Mutating a minibinder against a DUF551 domain

The target is a DUF551 domain-containing protein from Lachnospiraceae.

Target sequence: MQELEKILEEIDKEIAKERVICEDLEDTPGWRLYEKTMNRAKDIIRKHMNGGWIPCEKRMPDKEEYCGGDSRGIPWLKRLEIAYMTDTVEYIHGCYDGCKWFDKRYGKIENVIAWKIHEPYHPERRR

Starting binder: SLEELYEEVLEGGGGDEEDEEILEDVYEVILEDMQEVREEDDDEDDVEMFEKLLQRAFKIIVSLLFNN

Co-folded model of the target and the binder:
Amino acid sequence: MQELEKILEEIDKEIAKERVICEDLEDTPGWRLYEKTMNRAKDIIRKHMNGGWIPCEKRMPDKEEYCGGDSRGIPWLKRLEIAYMTDTVEYIHGCYDGCKWFDKRYGKIENVIAWKIHEPYHPERRR
Amino acid sequence: SLEELYEEVLEGGGGDEEDEEILEDVYEVILEDMQEVREEDDDEDDVEMFEKLLQRAFKIIVSLLFNN
Repeated sequence: MQELEKILEEIDKEIAKERVICEDLEDTPGWRLYEKTMNRAKDIIRKHMNGGWIPCEKRMPDKEEYCGGDSRGIPWLKRLEIAYMTDTVEYIHGCYDGCKWFDKRYGKIENVIAWKIHEPYHPERRR
Repeated sequence: SLEELYEEVLEGGGGDEEDEEILEDVYEVILEDMQEVREEDDDEDDVEMFEKLLQRAFKIIVSLLFNN
């Protein structure tokens, strides 16, 4: 297995090869489809390179990512993994409410730089 | 077919969980794009061309992830 950064570079090389072949077909549905699909694959690989972390600078969680509801429609906040900056990068589990990051025991969390959806372990997928 | 390629890779011994997770996510994306092609294009020859392009994309990614 190769490093994921090298794989991203190789994907770019494959896209460039196809672009040269399709130079006169730049706007064709076939070229647009191939490029779209390869770029989506690159996004998946980038997601795994960062361990699933999303910089706040890139985007904040949307409603479905930070909020759930029970069978009565009463909302509750999902627990997220949070990276924040003090002198170093520090990590904590907590919540986002659309305005601020916090944890019940710790309180408000300042200087949040990245977040991650906590996904449960799925052993069935390994089969 | 795309599904056959995916199943062959899984049977070939994906011992690395992260590589298999990446492959699964890529497979789902390519399936979505292939389904869209089948639903939106009336021309059977164009659909066949698009499916081959998507299969080629998948094969390239499998080769890069699994050194095949």

Every structure and outcome here is a computed prediction of the interface, with no laboratory measurement behind it.

The first mutant is I22->E/A57->Y. In the starting binder, our initial parent sequence, I22 lies against target L4 and H48, and A57 against target Y34 and M38. The mutant's predicted binding falls far below the parent's. No reliable pose emerges. A charge beside leucine or a large ring in alanine's small space could each be responsible.

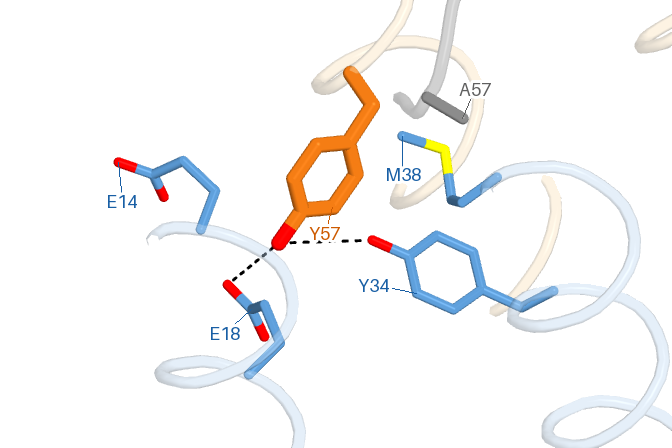
A57->Y near target E14, E18, Y34 and M38, with the old side chain gray, the new one orange and target residues blue. Here and below, any dashes link polar atoms that lie close in one sampled model; the text follows the consensus of the predictions, so the two can differ.

I22->Y/V26->F changes two residues of the binder's second helix: I22, on target L4 and H48, and V26, on target A41 and I44. Once these mutations are made, the modelled interaction is weakened. Y22 leaves L4 for target I44 and I45 while keeping H48, F26 adds target T37, and binder D25 loses its hydrogen bond to H48. The rings may be too bulky to let the helix sit as before.

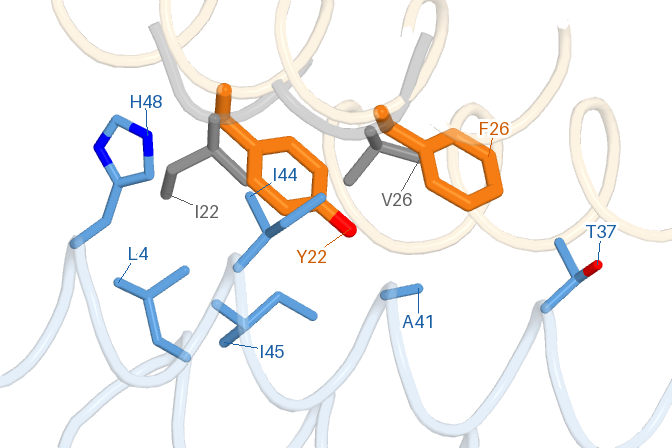
I22->Y/V26->F with target L4, T37, A41, I44, I45 and H48.

In E17->D/E36->T, binder E17 has no lasting contact to begin with, while E36 forms a salt bridge with target K36. The pair is predicted to be neutral for binding. Neither new residue engages the target, so that salt bridge seems dispensable, as exposed ion pairs often are. The parent is kept.

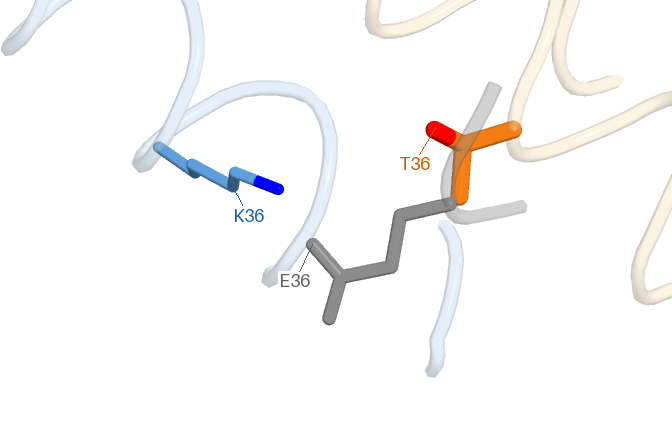
E36->T beside target K36.

A57->L/I60->V alters the binder's third helix, where A57 touches target Y34 and M38 and I60 touches target E14. If these mutations were made, binding would probably be compromised. L57 keeps only M38, V60 stays on E14, and across on the second helix V26 and I30 lose target A41 and T37. Leucine may wedge the surfaces apart, though the smaller valine could contribute.

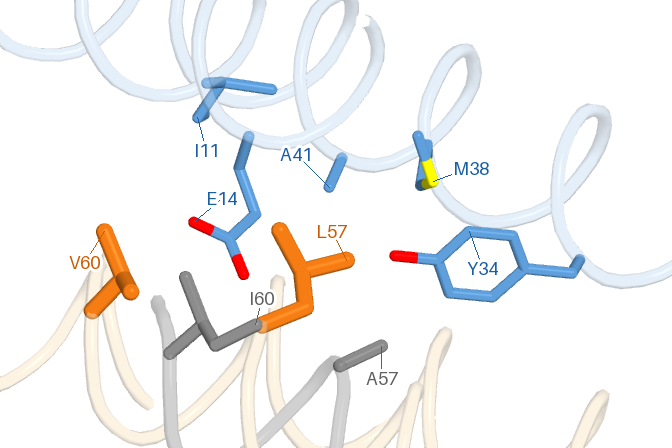
A57->L/I60->V with target I11, E14, Y34, M38 and A41.

E21->H/E32->L replaces a glutamate that grazes target H48 and another that pairs with target R40. Predicted recognition of the target is intact, with no gain to carry forward. H21 remains marginal, L32 finds no partner, and binder D33 loses its salt bridge to target K36. These ion pairs apparently contribute little.

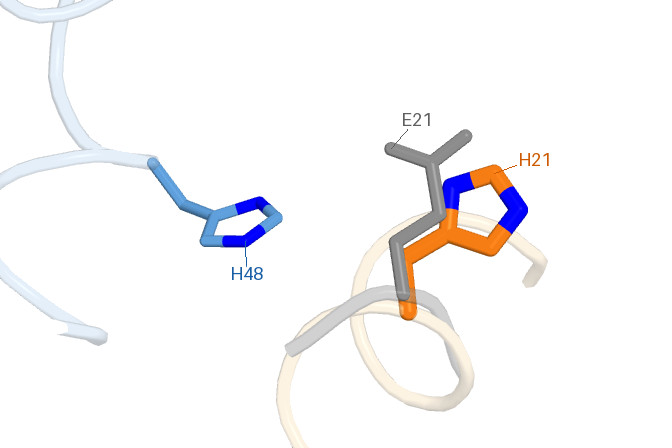
E21->H beside target H48.

Next comes D33->F/I60->F. Binder D33 bridges to target K36 and R40 and hydrogen-bonds to T37, while I60 rests on target E14. This mutant's computed binding outperforms the parent's, and it becomes the parent sequence. F33 lies across target L33, K36, T37 and R40, and F60 spreads over target E10, I11, E14 and M38. Long charged side chains have nonpolar stems, and covering these and their hydrophobic neighbors probably repays the lost polar bonds. The two rings cannot be credited separately.

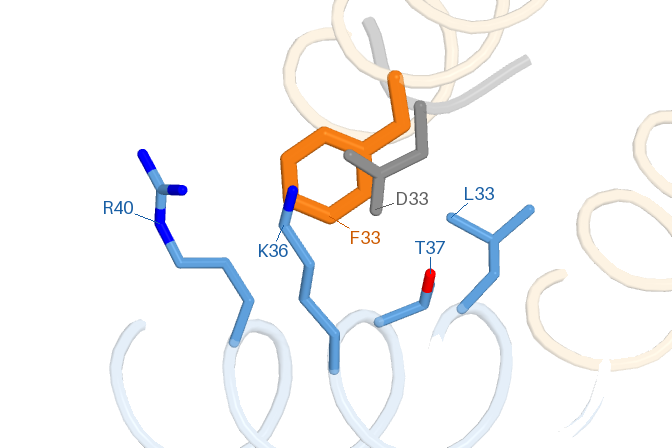
D33->F with target L33, K36, T37 and R40.

In D25->Y/I30->A, binder D25 starts out against target I44 and hydrogen-bonded to H48, and I30 against target T37. With both replaced, the predicted interaction is severely undermined. The complex has no dependable pose, so I can only suggest that losing the acid, losing the isoleucine's bulk, or both, unseats the second helix.

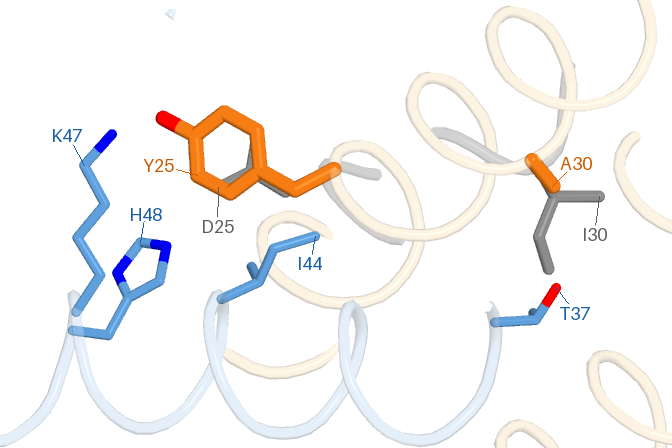
D25->Y/I30->A with target T37, I44, K47 and H48.

L65->F enlarges a residue near the binder's C terminus that only brushes target I7. The mutation is computed to be neutral for binding. F65 reaches target L4, I7 and I45, but binder A57 loses target M38 and I61 trades target I11 for M38. The rearrangement may cancel the added packing, and L65 is retained.

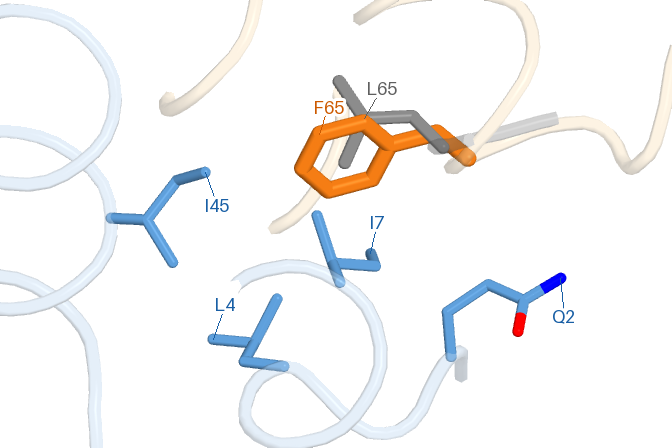
L65->F with target Q2, L4, I7 and I45.

E18->P/L64->F changes binder E18, just within reach of target L4 and H48, and L64, which sits on target I7, E10 and I11. Were these mutations made, binding would be expected to suffer badly. The prediction settles on no trustworthy pose. Proline could distort the early part of the second helix, or phenylalanine could overfill the leucine's place.

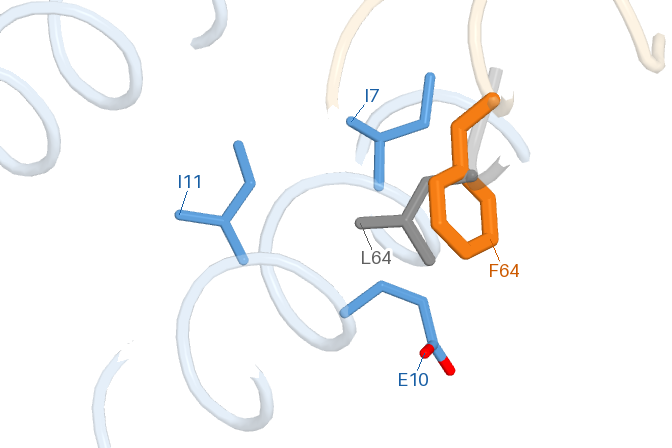
L64->F with target I7, E10 and I11.

M49->R replaces a methionine on the binder's third helix that makes only glancing contact with target G30. In this mutant, predicted recognition is better, and R49 joins the parent sequence. The arginine lies against target D27 and forms a salt bridge with it. Its reach and charge probably secure this end of the interface, despite a few contacts lost along the second helix.

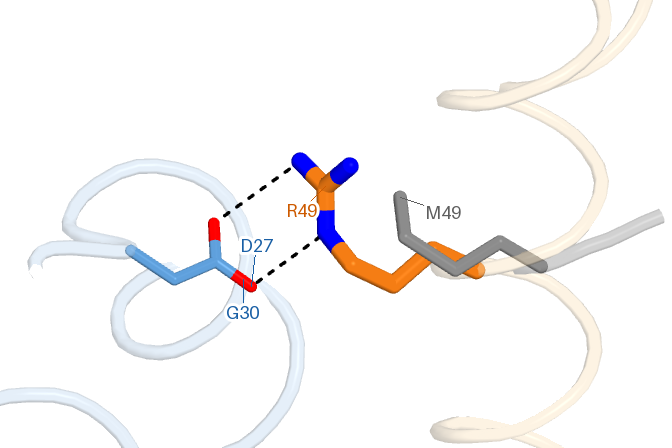
M49->R with target D27 and G30.

I61->E/L64->E concerns binder I61, on target I11, M38 and A41, and L64, on target I7 and E10. The mutant's modelled binding is far poorer than the parent's. No convincing pose is found. Burying carboxylates against a largely hydrophobic patch costs them their water, and target E10 would likely add repulsion.

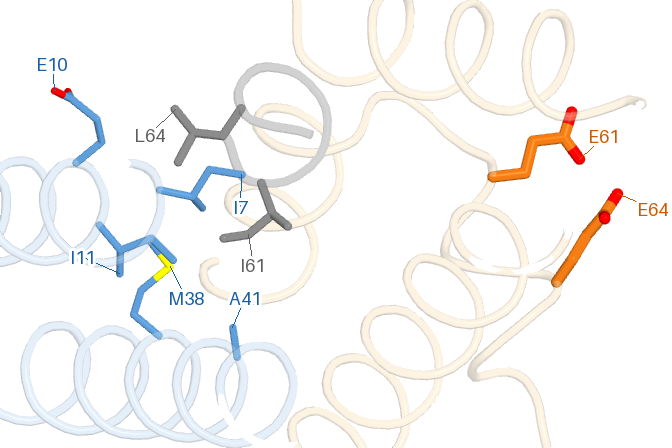
I61->E/L64->E laid onto the parent's pose, with target I7, E10, I11, M38 and A41.

E21->R reverses the charge of a binder residue that scarcely meets target H48. After the change, the predicted interaction is preserved at the parent's level. R21 is just as peripheral, and with glutamate, histidine and arginine all tolerated, the position probably faces mostly solvent. E21 stays.

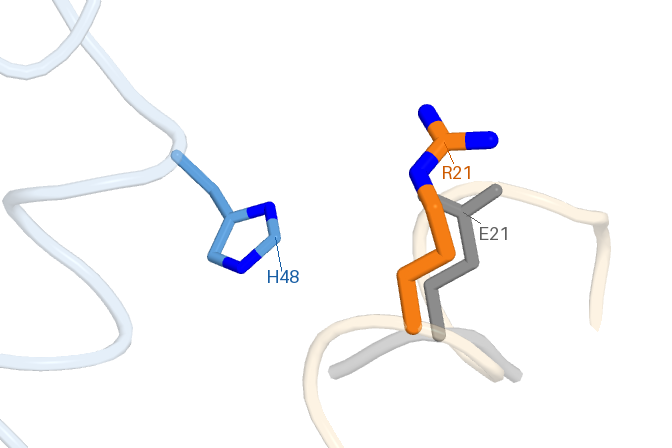
E21->R beside target H48.

In D25->G/R56->F, binder D25 at this stage touches target I44 and pairs with K47, while R56 pairs with target E18. Together the mutations are strongly unfavorable for predicted binding. G25 hardly reaches I44, F56 moves onto target E14, and both salt bridges vanish. Binder R49 also switches from target D27 to D24. Lost charge pairing and glycine's poor helix propensity are both plausible causes.

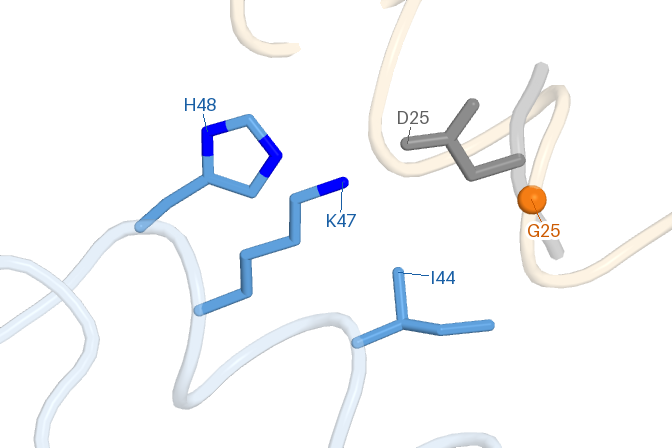
D25->G with target I44, K47 and H48.

I61->W enlarges the binder residue seated among target I11, M38 and A41. If it were made, binding would probably be greatly compromised. W61 keeps I11 and A41 but exchanges M38 for target I45, and the distant binder R49 loses target D27. The indole seems too large for this spot, disturbing the fit along the whole helix.

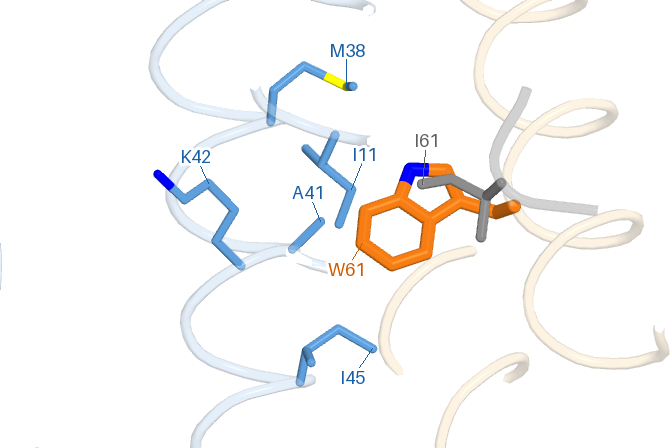
I61->W with target I11, M38, A41, K42 and I45.

A57->G removes the binder methyl group that rests on target Y34. Modelled recognition is poorer in this mutant. G57 only skims target M38, the binder shifts, and R49 again leaves target D27 for D24. Alanine likely fills a small space while stabilizing the helix, which would also fit the poor showing of the mutants carrying leucine or tyrosine here.

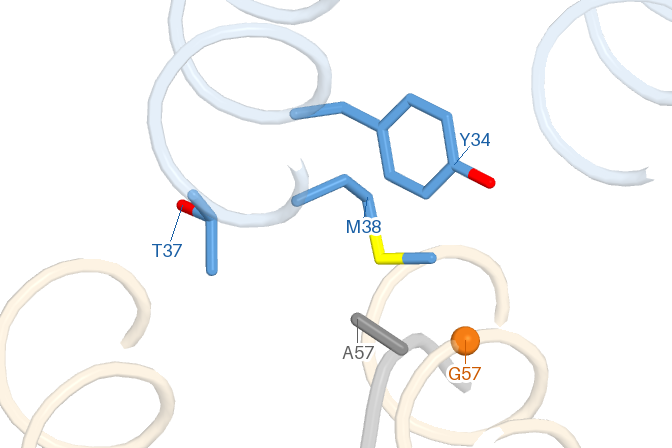
A57->G with target Y34, T37 and M38.

E18->R/D25->E changes binder E18, now against target H48, and D25, on target I44 and K47. The mutant's predicted binding surpasses the parent's, so both mutations are carried forward. R18 lies along target L4 and hydrogen-bonds to the backbone of Q2. E25 keeps I44 and the K47 salt bridge, though it comes near the like charge of target E119. The arginine's new hold is a tempting explanation, but glutamate also suits helices better than aspartate, and neither is tried alone.

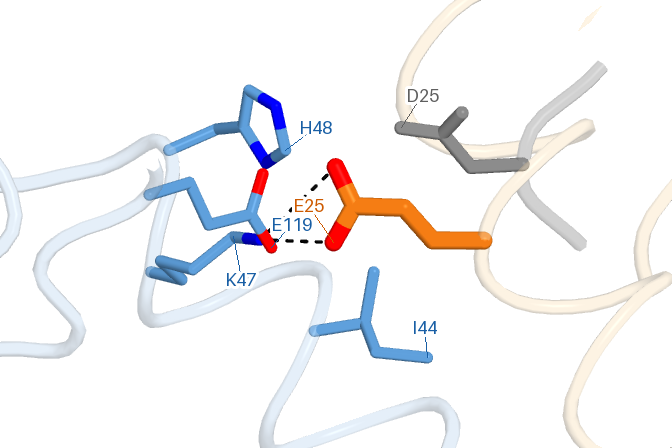
D25->E with target I44, K47, H48 and E119.

D41->F alters a binder loop residue with no persistent target contact. Once it is made, the computed interaction is weakened. F41 settles on target P29 and G30, while binder F50 loses target P29 and L33 and R49 loses its D27 salt bridge. The new ring seems to compete for a surface that F50 already covers.

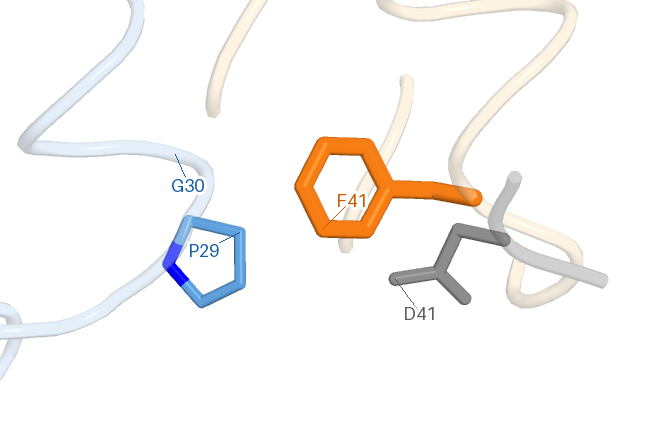
D41->F with target P29 and G30.

D41->F/L53->M pairs that loop mutation with a change at binder L53, which touches target G30. The combination is predicted to be unfavorable for binding. M53 reaches target C22, W31 and Y34, but F41 again occupies P29 and G30, with the same losses at binder F50 and R49. The methionine evidently does not make up for the ring.

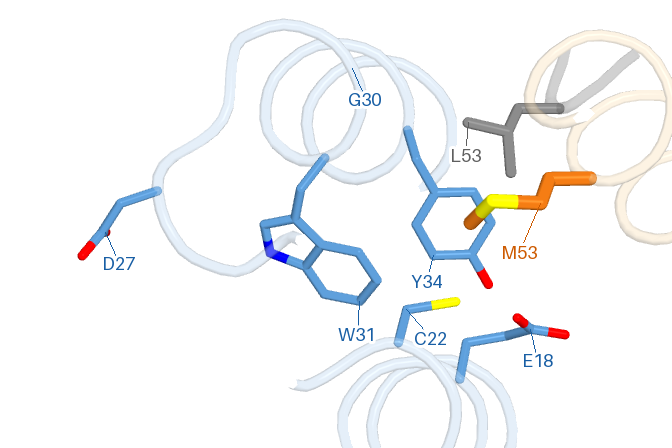
L53->M with target E18, C22, D27, G30, W31 and Y34.

V26->I/L53->M changes binder V26, on target A41 and I44, along with L53, on target G30. With these mutations, binding would probably be about the same. I26 keeps the valine's partners, M53 adds target Y34, and binder I61 loses target I11. Both sites appear to accept modest aliphatic changes, and the parent stands.

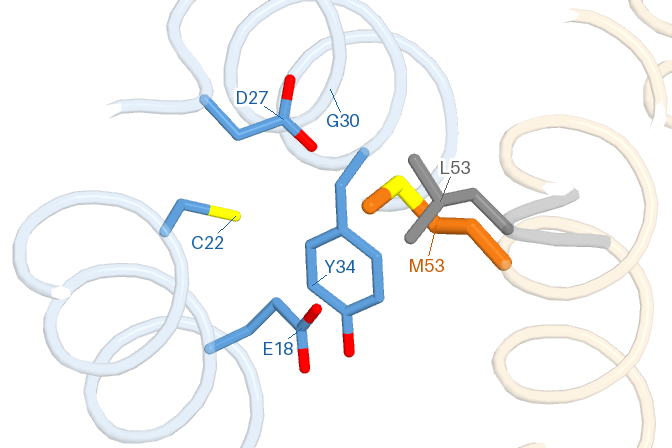
L53->M with target E18, C22, D27, G30 and Y34.

The best design therefore carries E18->R/D25->E/D33->F/M49->R/I60->F. Its interface is modelled with confidence, and it is predicted to bind far better than the starting binder.

Final binder: SLEELYEEVLEGGGGDERDEEILEEVYEVILEFMQEVREEDDDEDDVERFEKLLQRAFKFIVSLLFNN

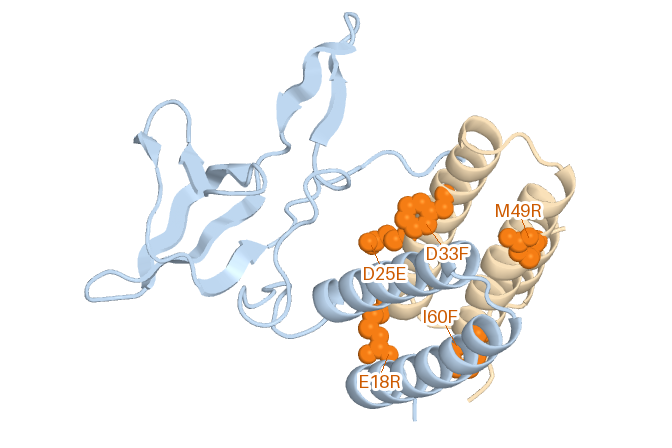
The whole final complex, with the target pale blue, the binder pale orange and side chains that differ from the start as orange spheres.

For this target, the predictions favor two helices presenting a closely fitted hydrophobic face. On the second helix, binder I22 and V26 supply aliphatic side chains to target L4, A41, I44 and H48. On the third, binder F50 and L54 cover the stretch from target P29 to T37, position 57 prefers alanine against target Y34, and I61 and L64 offer medium-sized nonpolar groups to target I7, I11, M38 and A41. Phenylalanines at binder 33 and 60, favored as a pair, suit surfaces that mix nonpolar atoms with long charged side chains.

Around that face, the predictions favor arginine at binder 49 for target D27 and, less certainly, arginine at 18 for target Q2 and L4, an acid at 25 for target K47, and arginine at 56 for target E18. Binder positions 17, 21, 32, 36 and 65 look tolerant. The changes to avoid are tryptophan at 61, glycine at 57 and a loop ring that competes with F50. On the evidence of paired mutations, the same caution extends to acids in the hydrophobic face, proline at 18, glycine at 25, and much extra bulk at 22, 26, 57 or 64. A new contact seems to help only when the rest of the binder can stay well seated.